Q: The target is a PsbP C-terminal domain-containing protein from Triparma.

Target sequence: MDSSAADQEWKEYKDPNYNFLLAYPSNYIYTTQTLSDRRVLNLFVSPSTPSTSIFISYTPVRDDYTSLASFGSVDQVGQMTILPKSSLAGTGISSSMVSSVSKNDAYFFDYKVKVSEEDKHLRTIFTMCDGVNGAAGKVLVTVTGQCREEDYEGVKGVFDKVEESFKKVKG

Starting minibinder: NRKKKRKAAILIIILIKRQQLYAILFSEIIEIYLEFLHGIEDDDDDDDADDLEAYYHEKLKEILKKFKKDQKKFDKEIERVR

Structure prediction before any mutation:
Amino acid sequence: MDSSAADQEWKEYKDPNYNFLLAYPSNYIYTTQTLSDRRVLNLFVSPSTPSTSIFISYTPVRDDYTSLASFGSVDQVGQMTILPKSSLAGTGISSSMVSSVSKNDAYFFDYKVKVSEEDKHLRTIFTMCDGVNGAAGKVLVTVTGQCREEDYEGVKGVFDKVEESFKKVKG
Amino acid sequence: NRKKKRKAAILIIILIKRQQLYAILFSEIIEIYLEFLHGIEDDDDDDDADDLEAYYHEKLKEILKKFKKDQKKFDKEIERVR
């Protein structure tokens, strides 16, 4: 069973291509999937509660996107990507926002998603990062913790520390 | 016990793949949103904005239906292995 963040050993994930790092629980199973083209999905799965995971996604952005606000306000991004209610109608999927905050040049979402009979709780960091070590361009990075709602009280400390540890590094 | 350990290993693999489904979905949602933003920025015609938004929502519905289908498939496989 996953322990609280206070008792957990932690590893640092320093991205090799973009200017960010974060901490994750050292016993989570790290796996990488290359999607079509150049998109990579990094996933860290709890071995004791495999419905709990942290994932990192990367989406290339045009060079004329100069700031996080280029994607819209925190409320606009939340409504379009996390709560697309007009697109959820008739699908049997529903979502609700617990909180949305703009801070530290990032958007932080706390939200719930119901799919069929499963209630999920999610925490997402939404931010723009720059290439490092010769990597070119900018990417939209999201870091998401997901779990069953019934597990959230036990794992929210993990998600808290992931968010607290998330840091853009100087190039 | 060899059989019990093999079932546990198979179950973990399926559960990891199931966790990838939402991650893949969210990655696709972000891509579609960026396509929508690029379409609005490249085309200053206000008449096209409604068409772009309708296209965005139709694409989202498609990937959401696929996500539900795939999730149900893995849920059935989890029950079979247990």

A: Every structure and every effect on binding discussed here comes from a computer prediction, not from a measurement.

Q: What happens on changing the binder's phenylalanine 26 to threonine?

A: Predicted binding is about the same, so the starting design remains the current lead. Phe26, in the binder's first helix, rests against the target's Phe55, Thr124 and Thr142, while threonine only grazes Phe55. The contacts don't explain why losing that packing costs so little.

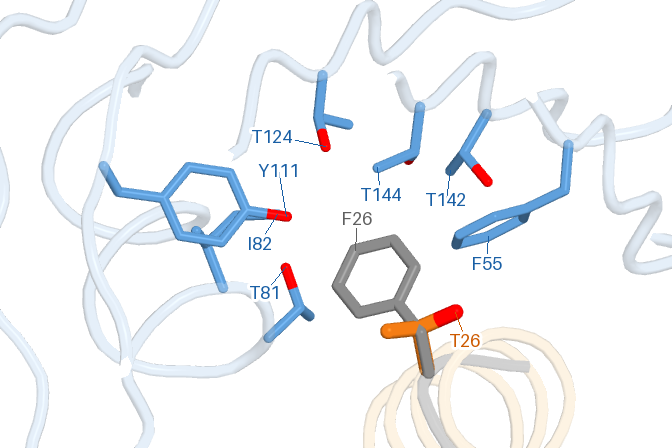
Phenylalanine 26 to threonine, with the old side chain in gray, the new one in orange, and target residues including Phe55, Thr124 and Thr142 in blue. Only one of the repeated predictions is pictured each time, with dashes for its possible hydrogen bonds; the text counts only contacts that most of the models share.

Q: And phenylalanine 67 to tyrosine?

A: This change is predicted to boost binding, and the variant becomes the current lead. In the second helix, Phe67 touches the target's Ile93 and Val115; Tyr67 keeps only Val115. Elsewhere, binder Gln20 gains a hydrogen bond to target Gln33, and binder His57 engages target Ser86 and Ser87, while binder Gln19 loses a hydrogen bond to target Gln146. The added hydroxyl has no evident partner, so the benefit may come from adjustments across the interface.

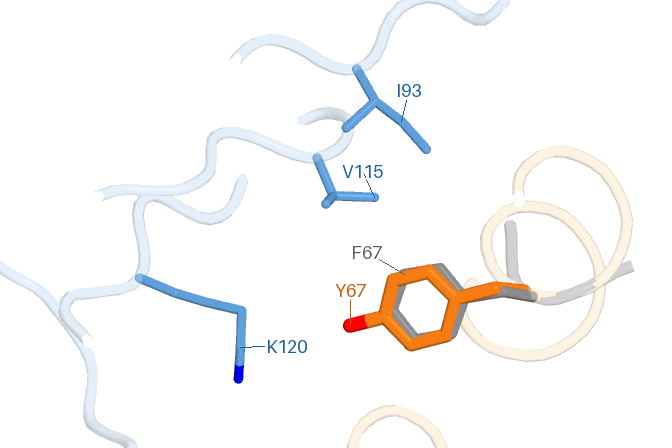
Phenylalanine 67 to tyrosine, beside target Ile93, Val115 and Lys120.

Q: With Tyr67 in place, what about leucine 15 to lysine?

A: Computed binding holds level, and the change is not kept. Leu15, in the first helix, lies against target Pro50, whereas lysine finds no lasting partner. Binder Gln19 regains its hydrogen bond to target Gln146, which may offset the lost nonpolar contact.

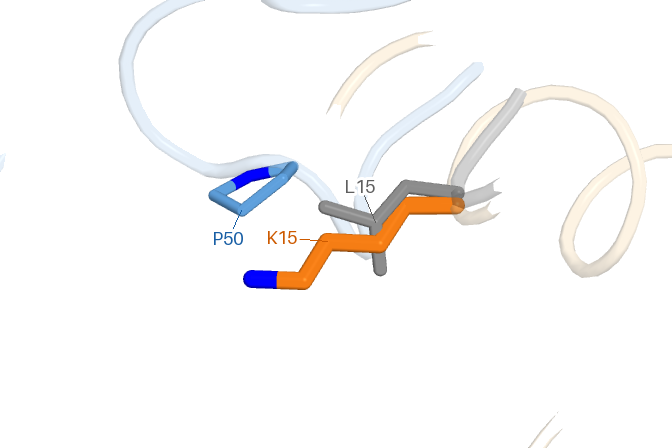
Leucine 15 to lysine, near target Pro50.

Q: How does serine 27 to asparagine fare?

A: It ties with the current lead by the score, so serine stays. Ser27, in the first helix, only brushes the target. The longer asparagine hydrogen-bonds to target Arg39 and touches Leu41. At target Gln33, binder Ile24 gains a contact while binder Gln20 loses its hydrogen bond, so gains and losses may cancel.

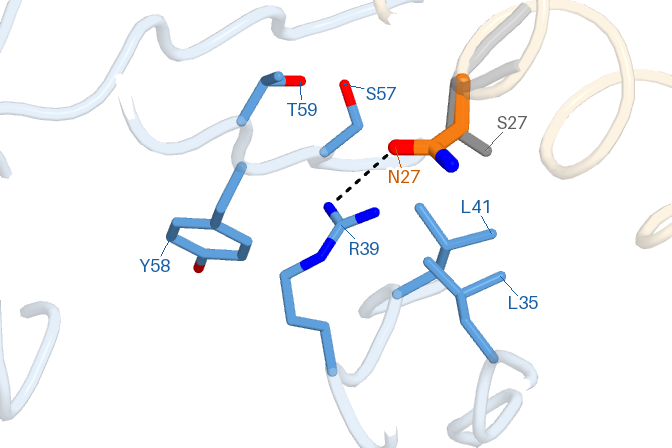
Serine 27 to asparagine, among target Leu35, Arg39, Leu41 and Ser57.

Q: What about tyrosine 56 to asparagine together with leucine 60 to isoleucine?

A: Predicted binding is far weaker, and the pair is dropped. Both sit in the second helix. Tyr56 lies against target Met80 and hydrogen-bonds to its backbone, and the shorter asparagine does neither. Position 60 trades target Pro84 and Ser87 for Leu88, and binder Ile30 loses its contacts with target Thr59 and Leu140. Losing the tyrosine's hold is a plausible cause, but the two changes aren't separated.

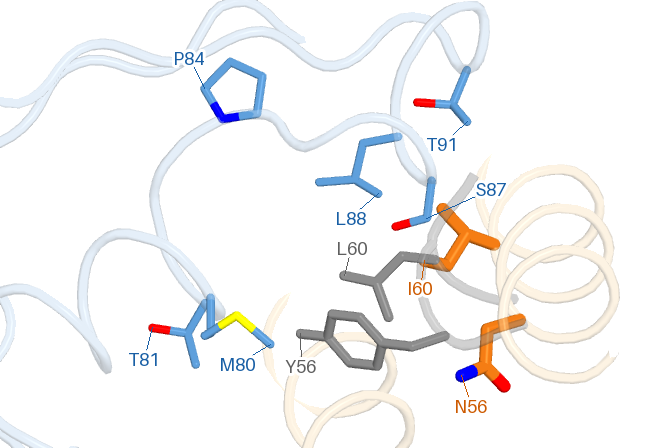
Tyrosine 56 to asparagine and leucine 60 to isoleucine, with target Met80, Pro84, Ser87 and Leu88.

Q: And tyrosine 33 to tryptophan with leucine 34 to tyrosine?

A: Computed binding is essentially unchanged, and neither is carried forward. In the first helix, Tyr33 touches target Met80 and Thr81 and hydrogen-bonds to the backbone of Phe71. Tryptophan gives up that bond but adds packing against Phe71, Val77 and Leu140. At position 34, tyrosine keeps target Thr59 and Phe71, swaps Leu140 for Val61 and Tyr65, and bonds to the backbone of Arg62. Binder Ile30 and His57 lose contacts, perhaps balancing what the larger rings add.

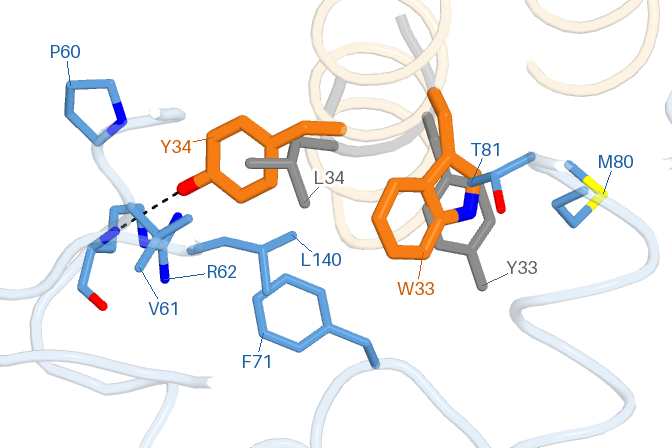
Tyrosine 33 to tryptophan and leucine 34 to tyrosine, with target Val61, Arg62, Phe71, Met80 and Leu140.

Q: What comes of serine 27 to leucine plus histidine 57 to tyrosine?

A: The variant is comparable by the score, so the current lead stands. Like serine, Leu27 only skims the target around Leu35 and Arg39. In the second helix, His57 touches target Ser86 and Ser87 and hydrogen-bonds to Ser87; tyrosine keeps just the packing against Ser87. Binder Ile29 and Leu60 pick up target Leu83, which may compensate, although Leu60 leaves Pro84 and Ser87.

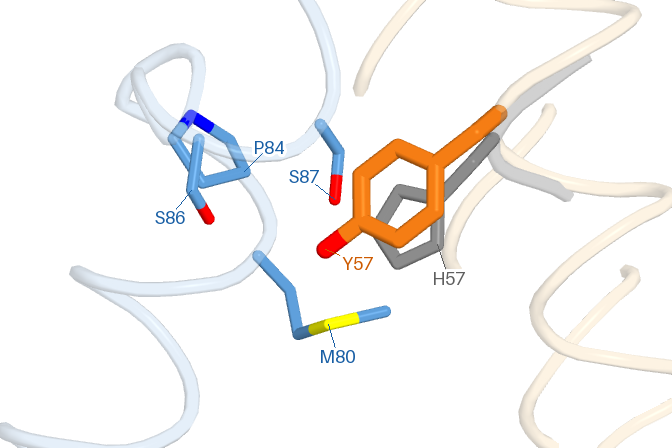
Histidine 57 to tyrosine, beside target Met80, Pro84, Ser86 and Ser87.

Q: How about tyrosine 33 to threonine with histidine 38 to tyrosine?

A: Computed binding goes down sharply, and both are discarded. Thr33 keeps target Thr81 but loses Met80 and the bond to Phe71's backbone. Farther along the first helix, His38 touches target Arg62 and Tyr65, whereas Tyr38 contacts and hydrogen-bonds to Tyr65 and Phe71. The binder shifts on the target, its Tyr22 leaving target Phe55 and its Phe26 leaving target Thr124. Moving bulk along the helix may unseat it, though neither change can be blamed alone.

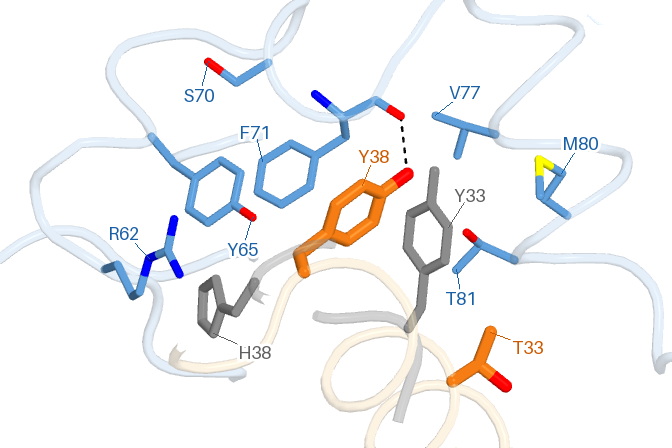
Tyrosine 33 to threonine and histidine 38 to tyrosine, with target Arg62, Tyr65, Phe71, Met80 and Thr81.

Q: What does lysine 61 to asparagine do?

A: It leaves predicted binding about where it is, and lysine stays. Lys61, in the second helix, leans on target Ser87 and hydrogen-bonds to the backbone of Ala89. Asparagine bonds to the backbones of both, suggesting that this spot accepts a neutral polar side chain as readily as a charged one.

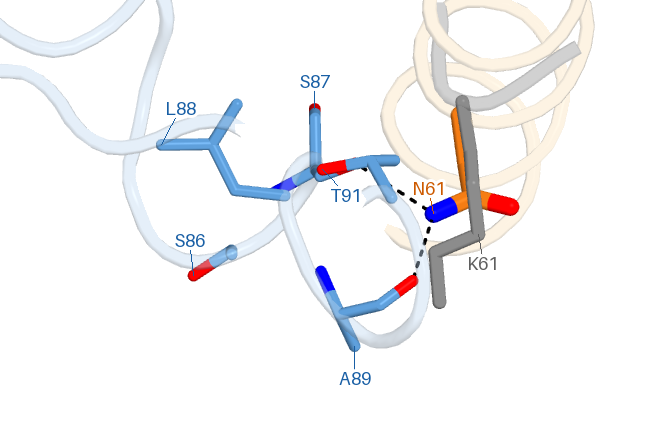
Lysine 61 to asparagine, near target Ser87, Leu88 and Ala89.

Q: And leucine 34 to tyrosine on its own?

A: Predicted binding is similar to the current lead's, so leucine remains. Tyrosine again keeps target Thr59 and Phe71 and reaches Val61, Tyr65 and the backbone of Arg62. However, binder positions 30 and 34 both lose target Leu140. The ring seems to exchange one set of contacts for another of similar worth.

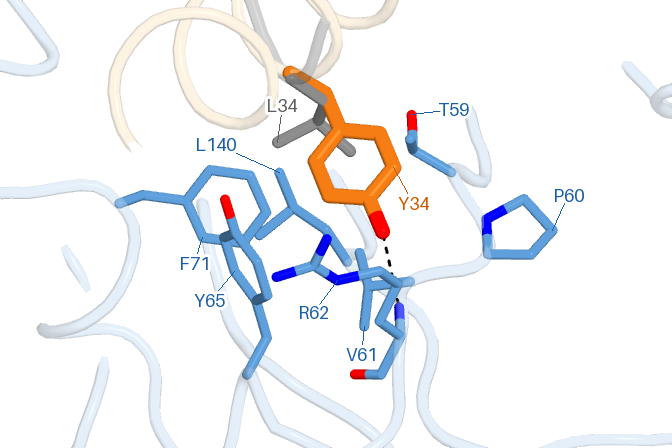
Leucine 34 to tyrosine, among target Thr59, Val61, Arg62, Tyr65, Phe71 and Leu140.

Q: What about tyrosine 22 to histidine?

A: The change is predicted to diminish binding and is not kept. Tyr22, in the first helix, sits against target Phe55, Lys120 and Leu122. Histidine retains Phe55 and Leu122 but exchanges Lys120 for Gln146. Its smaller, more polar ring probably covers this largely nonpolar patch less well.

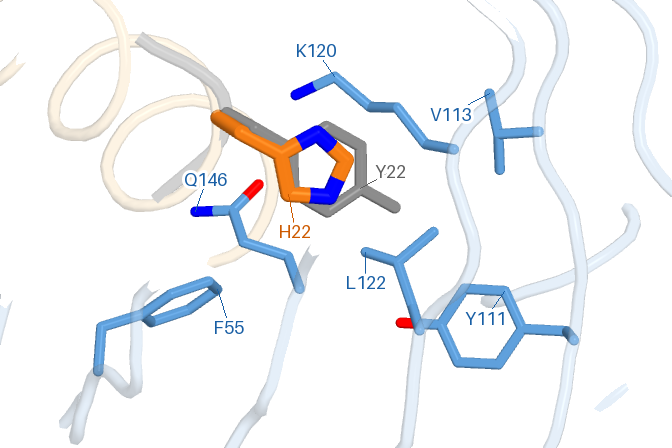
Tyrosine 22 to histidine, with target Phe55, Lys120, Leu122 and Gln146.

Q: How do tyrosine 33 to phenylalanine and leucine 34 to proline fare together?

A: The variant is far inferior by the score and is set aside. The original pair engages target Thr59, Phe71, Met80, Thr81 and Leu140, but the variant's placement is too uncertain to assign contacts. Phenylalanine lacks the hydroxyl that bonds to Phe71's backbone, and proline lacks the backbone hydrogen that a helix relies on. A disrupted first helix is a likely explanation, though proline's effect isn't isolated.

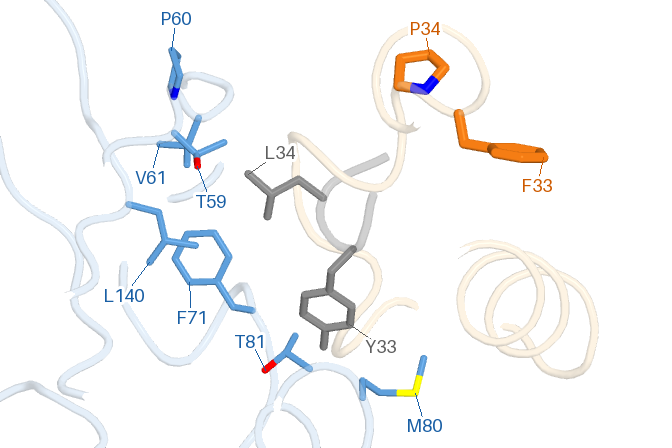
Tyrosine 33 to phenylalanine and leucine 34 to proline, overlaid on the earlier design's pose, with target Thr59, Phe71, Met80 and Leu140.

Q: And glutamate 41 to tyrosine?

A: Computed binding hardly moves, so glutamate stays. In the current lead, this first-helix residue lies near target Asp64, another negative charge. Tyrosine removes that pairing, touches target Tyr65 and hydrogen-bonds to the backbone of Ser70. These contacts look favorable and don't explain the lack of gain.

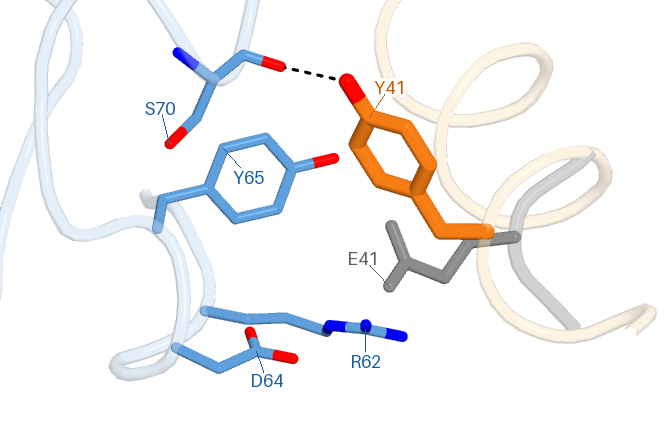
Glutamate 41 to tyrosine, near target Arg62, Asp64, Tyr65 and Ser70.

Q: What about isoleucine 24 to threonine with glutamate 28 to asparagine?

A: Predicted binding is stronger, and this variant becomes the current lead. Both positions are in the first helix. Thr24 touches target Leu35, as isoleucine does. Glu28 has no stable partner, but Asn28 hydrogen-bonds to target Arg39, as does the backbone of binder Ser27. Meanwhile, binder Glu31 loses its salt bridge to Arg39, and binder Gln20 its bond to target Gln33. The new arrangement around Arg39 may account for the gain, but the credit belongs to the pair.

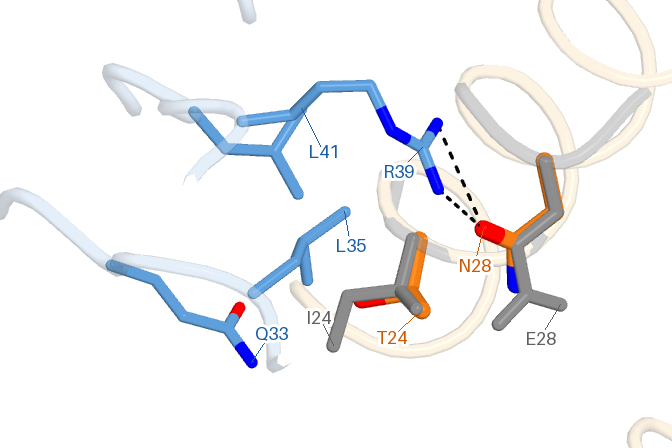
Isoleucine 24 to threonine and glutamate 28 to asparagine, with target Gln33, Leu35, Arg39 and Leu41.

Q: From there, what happens with tyrosine 22 to methionine and asparagine 28 to glutamate?

A: Computed binding goes down, so the current lead stands. Met22 touches the same target residues as Tyr22 now does: Phe55, Lys120, Leu122 and Gln146. With glutamate back at 28, target Arg39 loses its hydrogen bonds to binder positions 27 and 28 and regains the salt bridge with binder Glu31. That fits a useful role for Asn28, but losing the aromatic ring at 22 could also be responsible.

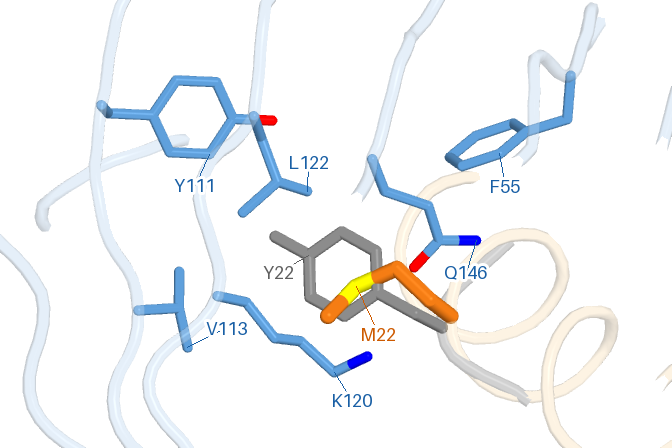
Tyrosine 22 to methionine, with target Phe55, Lys120, Leu122 and Gln146.

Q: Which design comes out best overall?

A: The one combining phenylalanine 67 to tyrosine, isoleucine 24 to threonine and glutamate 28 to asparagine. Its predicted binding is far stronger than the starting design's, and its interface is modelled with confidence.

Final sequence: NRKKKRKAAILIIILIKRQQLYATLFSNIIEIYLEFLHGIEDDDDDDDADDLEAYYHEKLKEILKKYKKDQKKFDKEIERVR

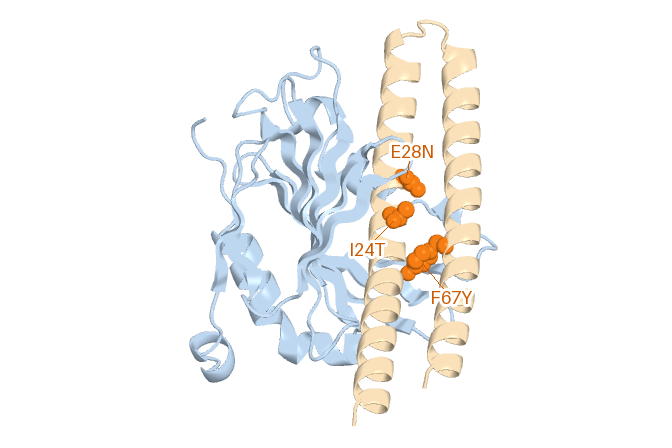
The whole final complex, with the target in pale blue, the binder in pale orange, and side chains that differ from the start as orange spheres.

Q: So what does this target want from a binder?

A: The predictions favor a first helix that lays aromatic and aliphatic side chains across the target. Tyrosine at binder position 22 suits target Phe55 and Leu122. Binder Ile30, a large ring at 33, and leucine or tyrosine at 34 cover the region around target Phe71, Met80 and Thr81. Near target Leu35 and Arg39, the favored pair is neutral and polar, Thr24 with Asn28. On the second helix, the predictions favor Tyr67 beside target Val115, and keeping Tyr56 and Leu60 against target Met80, Pro84 and Ser87.

Binder positions 15, 26, 27, 41, 57 and 61 tolerate the replacements tried, and extra contacts alone don't ensure stronger predicted binding. The predictions argue against histidine at 22. From paired changes only, they also disfavor Met22 with Glu28, Thr33 with Tyr38, Asn56 with Ile60, and Phe33 with a helix-breaking proline at 34.